Substitutions in a minibinder against Dehalococcoides mccartyi acylphosphatase

The site considered here, on the acylphosphatase of Dehalococcoides mccartyi, posed a problem of polar recognition. Its helices and loops presented arginine and lysine side chains alongside an aspartate, aromatic rings and exposed backbone. Charged and polar groups are well solvated, so a binder that covers them must compensate for the water it displaces.

The target sequence was: MHCLRAIVKGKVQGVYFRDFTRTQATRLGLCGYAKNLANGAEVEVVAEGDKDALLEFLDLLRSGPPRAEVKDVETSWETATANYSDFRIKH

The starting design, a 68-residue helical minibinder, was: SAEFRGRVYERTFERLMEKFGGDEAKAEAELDKLDDEVGAEASDDEQFKKVVEKFLKKMGLSSLNIFQ

Modelled complex:
């Protein structure tokens, strides 16, 4: 089990990025969360699961939903916590 | 499904743009609020549809063709 933390940067708020992210994470069997950051231009994503699923998920984050304009995805691989039972949208 | 939800969000955004006279920032802010409501209440497409229907009604917007 691996943990991916991603900071998705660009036009990523107001474009249903978090629901897009939750839908993809759920399909891939990943748990964690997506959260809008206060600066209006970043979404924090934490996902835990299988490494191959996380790599596919990262590619999906780089694409985003149709009206998103993803300019960068900062990634960090962390120790998995196993603290998530599903994938949620956070405030 | 991601395709279904994407279509619903896009159509809802178009209705919000019409409501706010083309003010993209206002339409995007409301779509963020919908995304929050979806996150709090909806885990599957049936619940998603119900959350969106409630949102549209609250905003005084038609749901015609939204879920096609």

All structures and binding outcomes described here were computed, and none was measured experimentally. Each mutant was made from, and compared with, the best design so far, termed the reference. Substitutions always refer to the binder.

1. The first mutant combined A2V in helix 1 with G39S in helix 2. A2 had grazed target T23 and Q24, and the backbone of G39 had hydrogen-bonded to target R22. The mutant was expected to bind less avidly than the starting design, which remained the reference. No reliable arrangement of the complex emerged, so contacts could not explain the loss.

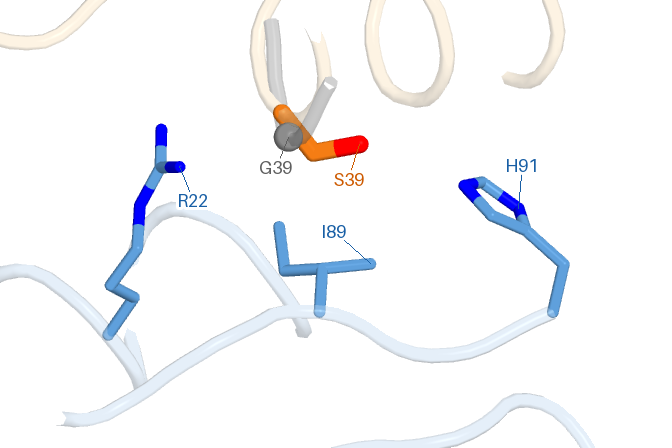
G39S beside target R22, I89 and H91, with the old residue in gray, the new side chain in orange and target residues in blue. In every panel, a dashed line is a polar contact in that particular model; the text goes by what most predictions agree on, which may be fewer bonds.

2. E10F and D35W exchanged carboxylates for aromatic rings. E10, in helix 1, had hydrogen-bonded to target Y16, while D35, in helix 2, had lain against target Y16, paired with target R18 and bonded to the backbone of target D19. The predicted consequence was a loss in binding, and the pair was dropped. The binder could not be placed with confidence, although bulky rings plausibly suited these polar surroundings poorly.

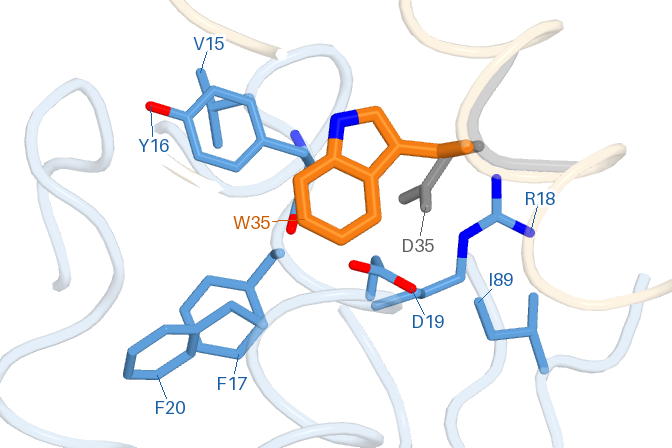
D35W, overlaid on the earlier design's pose, among target residues V15 to F20 and I89.

3. A2V was next paired with D35E. A2 had scarcely reached the target, and D35, though salt-bridged to target R18, had sat near the like charge of target D19. Modelled binding was greatly improved, and this mutant became the reference. V2 packed against target T23, and binder Y9 gained a hydrogen bond to target D19. E35 kept the salt bridge, rested on target Y16 and R18, and hydrogen-bonded to the target backbone at F17, R18 and D19. The extra methylene probably carried the carboxylate closer to these amides, although its contribution was not separated from that of valine.

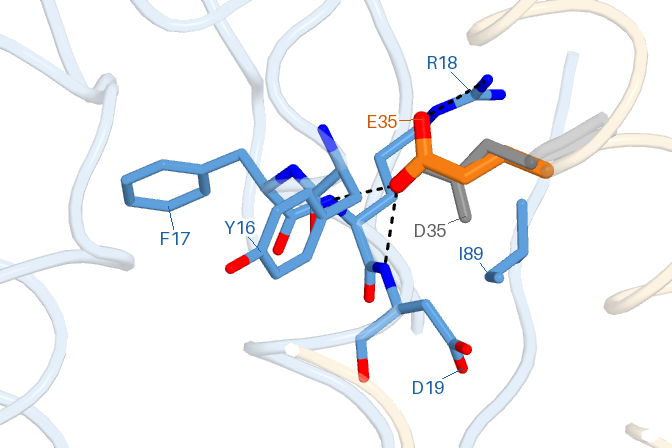
D35E with target Y16, F17, R18 and D19.

4. G6E changed a helix 1 glycine that had only brushed target Y16, and E35Q neutralised the carboxylate held by target R18 and the adjoining backbone. The model indicated severely impaired binding, and the reference stood. E6 packed against target Y16 and P66, while binder E10 lost a salt bridge to target R67. Q35 retained its packing but lost the salt bridge to target R18 and the bond to the backbone of target F17. As glutamine resembles glutamate in size, charge seemed important here, though G6E may have shared the blame.

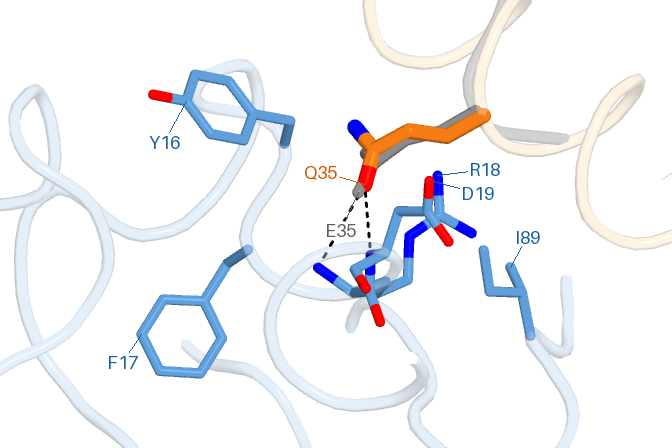
E35Q with target Y16, F17, R18 and D19.

5. R7A removed a helix 1 side chain with no persistent target contact, and L31I altered a helix 2 residue that had skimmed target G14, V15, Y16 and R67. Together they strengthened predicted binding and were carried forward. A7 likewise made no lasting contact, whereas I31 settled against target G14 and Y16; binder D32 lost its salt bridge to target R18. The branched isoleucine may have fitted this loop more closely, or removing an arginine may have eased repulsion from the basic site.

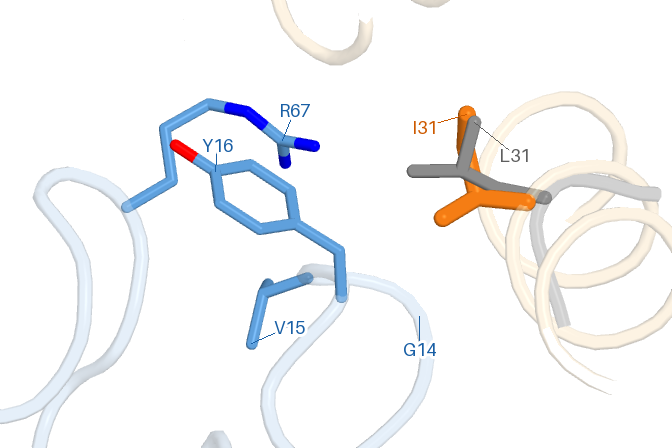
L31I beside target G14, V15, Y16 and R67.

6. E24A and E35M removed acids from helix 2. E24 had paired with target K11, and E35 with target R18 and the nearby backbone. Binding was, by prediction, sharply reduced, and neither substitution was kept. The binder adopted a different pose, in which A24 had no stable contact and M35 lay against target D19. Methionine cannot reproduce the polar bonds of a carboxylate, which probably mattered, although the lost pairing with target K11 could also have contributed.

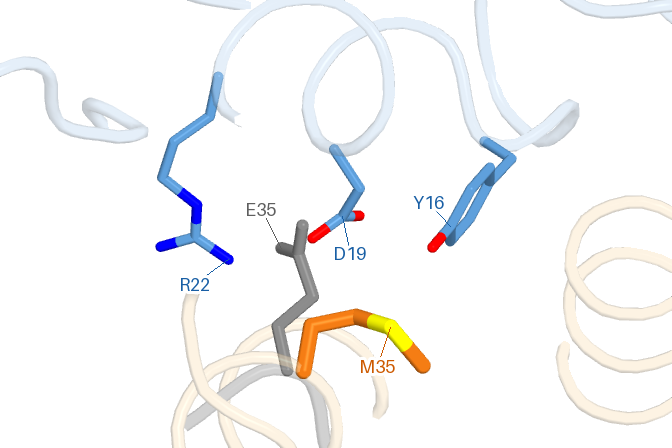
E35M with target Y16, D19 and R22, the old binder superimposed on the new pose.

7. D32S in helix 2 accompanied S43Q in the following loop. D32 had hydrogen-bonded to target N36, to the backbone of target G14 and, through its own backbone, to target R18; S43 had lightly touched target R22. The mutant was expected to bind about as avidly as the reference, which was retained. S32 preserved these bonds except that to target N36, Q43 made no steady contact, and binder V2 gained packing on target F20. A small polar residue apparently sufficed at position 32.

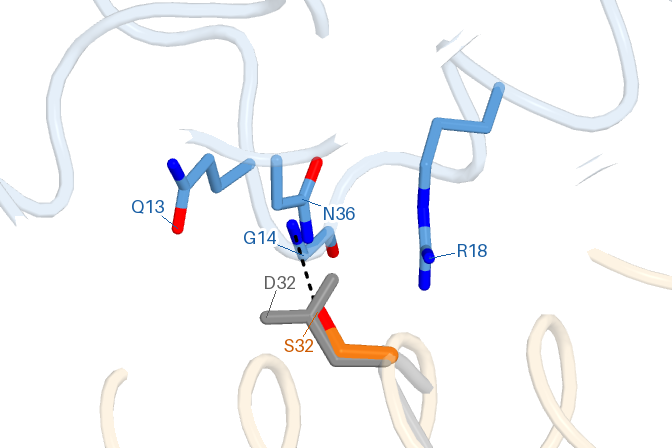
D32S with target Q13, G14, R18 and N36.

8. E10D was combined with E28I. E10 had packed against target Y16 and R67, hydrogen-bonding to the former and pairing with the latter. E28, in helix 2, had formed salt bridges to target K11 and R67 and rested on target G14. The computed consequence was a large loss in binding, and the mutant was discarded. D10 kept only packing on target R67, I28 kept only that on target G14, and binder I31 lost its packing on target Y16. Aspartate was probably too short to replace E10, though the effects of the two substitutions were not separable.

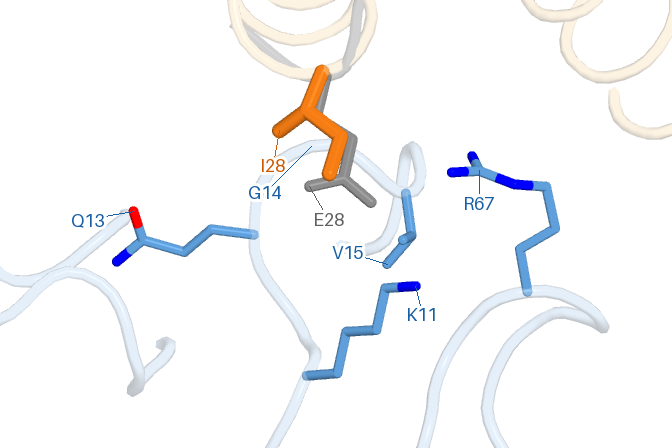
E28I with target K11, G14 and R67.

9. D36N and F48I were introduced together. D36, in helix 2, had paired with target R18 and both packed against and hydrogen-bonded to target H91; F48, in helix 3, had only marginal contact with target D19. Predicted binding was greatly impaired, leaving the reference in place. Without a dependable pose, the cause remained uncertain: the charge at position 36 may have been needed, or F48 may have supported the binder's own fold.

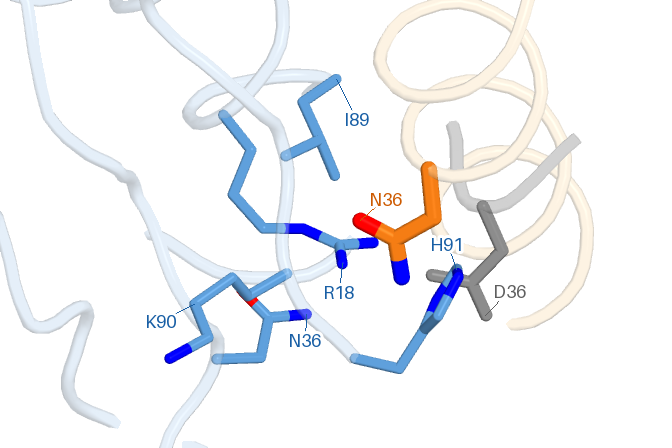
D36N, overlaid on the earlier design's pose, near target R18, N36 and H91.

10. G6W and F48N changed residues that had just reached target Y16 and D19, respectively. The model indicated impaired binding, and neither was retained. The pose shifted, with W6 against target P66 and N48 grazing target R22 and T23. Binder R5 gained contacts with target T23, and binder Y9 with the backbone of target F20, but binder V2 and E10 lost their hold on target T23 and Y16, respectively. The large indole may have displaced helix 1, or losing F48 may have loosened the fold.

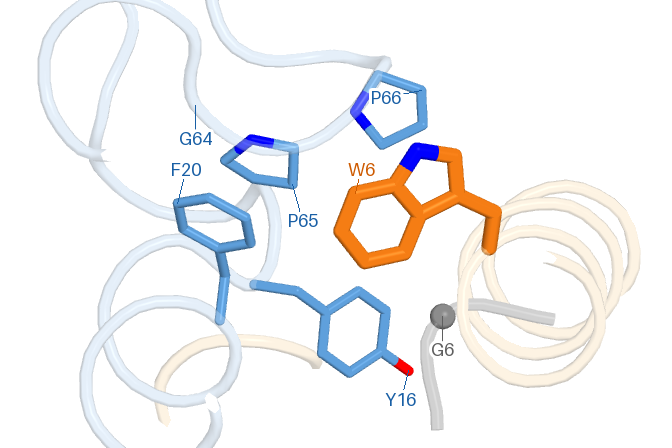
G6W with target Y16, F20, P65 and P66.

11. Y9D and F13V replaced aromatic residues of helix 1. Y9 had packed against target Y16 and D19, hydrogen-bonding to the latter, and F13 had lain against target R67. The pair greatly weakened predicted binding and was rejected. V13 still met target R67 and binder V8 now reached target Y16, but D9 hardly touched that tyrosine. Binder E10 also lost its contacts with it, and binder E28 its salt bridge to target R67. Exchanging a broad ring for an acid near target D19 was a plausible cause.

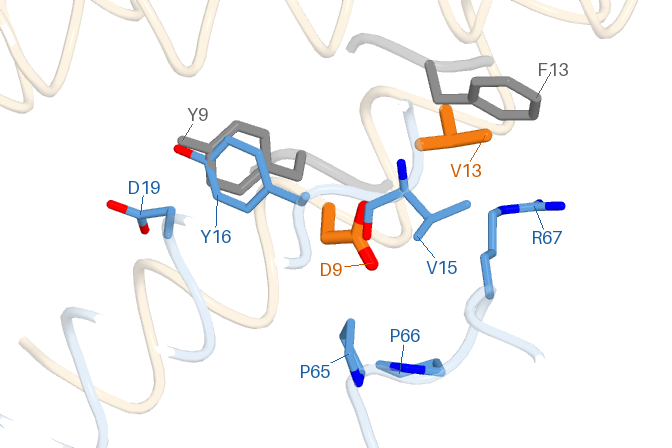
Y9D and F13V with target Y16, D19, P66 and R67.

12. F13D and E28H altered neighbours of target R67, against which F13 had packed; E28 had paired with it and with target K11. Computed binding was much reduced, and the reference was unchanged. H28 only packed on target G14, while D13 and binder E14 formed new salt bridges to target R67. These ion pairs may have been poor compensation for a lost aromatic surface, although histidine could also have been unfavourable.

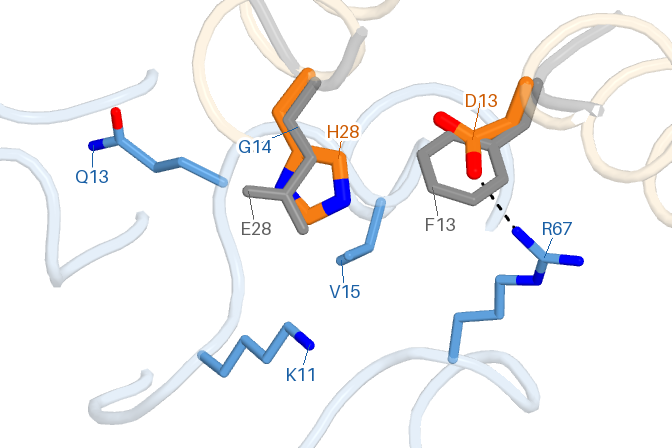
E28H and F13D with target K11, G14 and R67.

13. F13W and E28D varied the same positions, enlarging the ring beside target R67 and shortening the acid that bridged target K11 and R67. This mutant was expected to bind about as avidly as the reference and was not adopted. Both new residues preserved the earlier contacts, and binder V2 gained packing on target F20. The positions thus appeared to tolerate size changes when their chemistry was conserved.

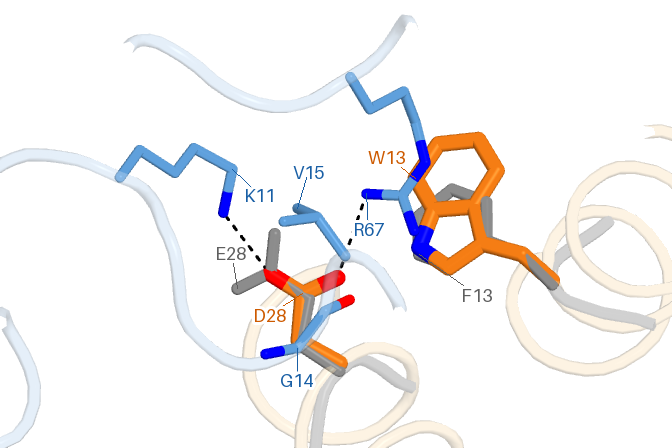
E28D and F13W with target K11, G14, V15 and R67.

14. R5I was paired with E28S. R5, in helix 1, had formed a salt bridge with target D19 while lying near the like charge of target R22; E28 had paired with target K11 and R67. The predicted consequence was a gain in binding, and the mutant became the reference. I5 merely grazed target D19 and T23, and S28 only packed on target G14, so new contacts did not explain the gain. Relief of repulsion from target R22 was one possibility, and the lost salt bridges may scarcely have repaid their desolvation cost.

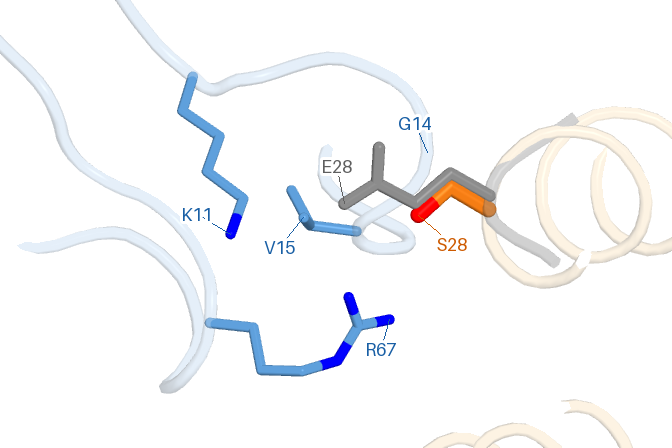
E28S with target K11, G14, V15 and R67.

15. S28A and I31L changed residues that had both rested on target G14, with I31 also against target Y16. Modelled binding was essentially unchanged, and the reference stood. A28 kept its packing, L31 lay against target V15 and Y16, and binder D32 regained its salt bridge to target R18. The serine hydroxyl therefore seemed dispensable, and isoleucine showed no clear advantage over leucine in this setting.

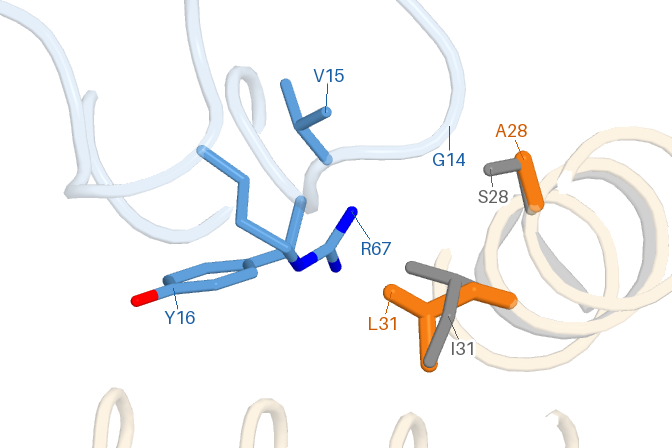
I31L and S28A with target G14, V15, Y16 and R67.

16. A40E in helix 2 and K54R in helix 3 affected residues without sustained target contact. The model indicated essentially unaltered binding, and neither was carried forward. E40 hydrogen-bonded to target H91, whereas R54 remained unengaged. A bond at the rim of the interface, in competition with water, probably added little.

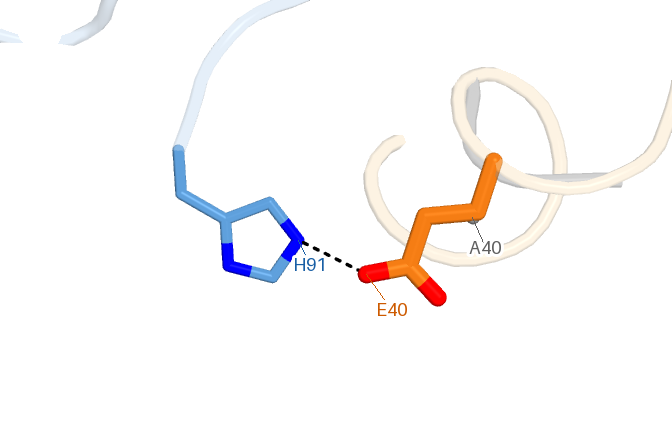
A40E beside target H91.

The best design was mutant 14, which carried A2V, R5I, R7A, E28S, L31I and D35E. Its interface was confidently modelled, and it was predicted to bind far better than the starting design.

Its sequence was: SVEFIGAVYERTFERLMEKFGGDEAKASAEIDKLEDEVGAEASDDEQFKKVVEKFLKKMGLSSLNIFQ

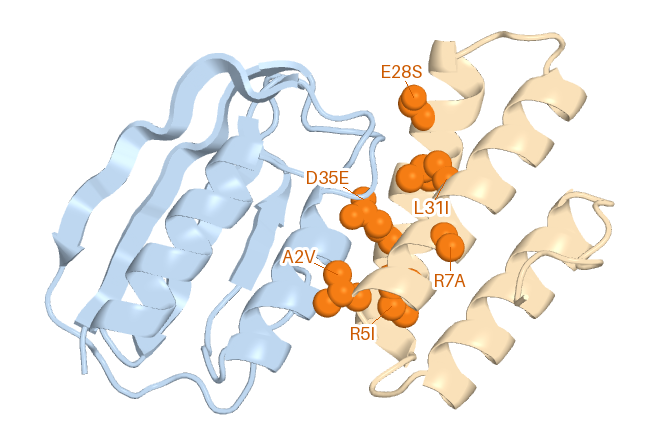
The whole final complex, with the target in pale blue, the binder in pale orange and side chains differing from the start as orange spheres.

Overall, the predictions favoured a glutamate at binder position 35, reaching target R18 and the target backbone from F17 to D19, supported by an aspartate at binder position 36. On helix 1 they favoured Y9 and the full-length acid E10 against target Y16, and an aromatic residue at position 13 against target R67. Binder V2, an aliphatic residue at 31 and a small polar residue at 32 completed the surface, with binder E24 retained opposite target K11. Binder positions 5 and 28 did not need their charges, and serine or alanine sufficed at 28. The predictions disfavoured mutants that neutralised binder positions 35 or 36, shortened E10, placed aspartate at 9 or 13, enlarged G6 or replaced F48. Because substitutions were made in pairs, these preferences for individual positions remained inferences.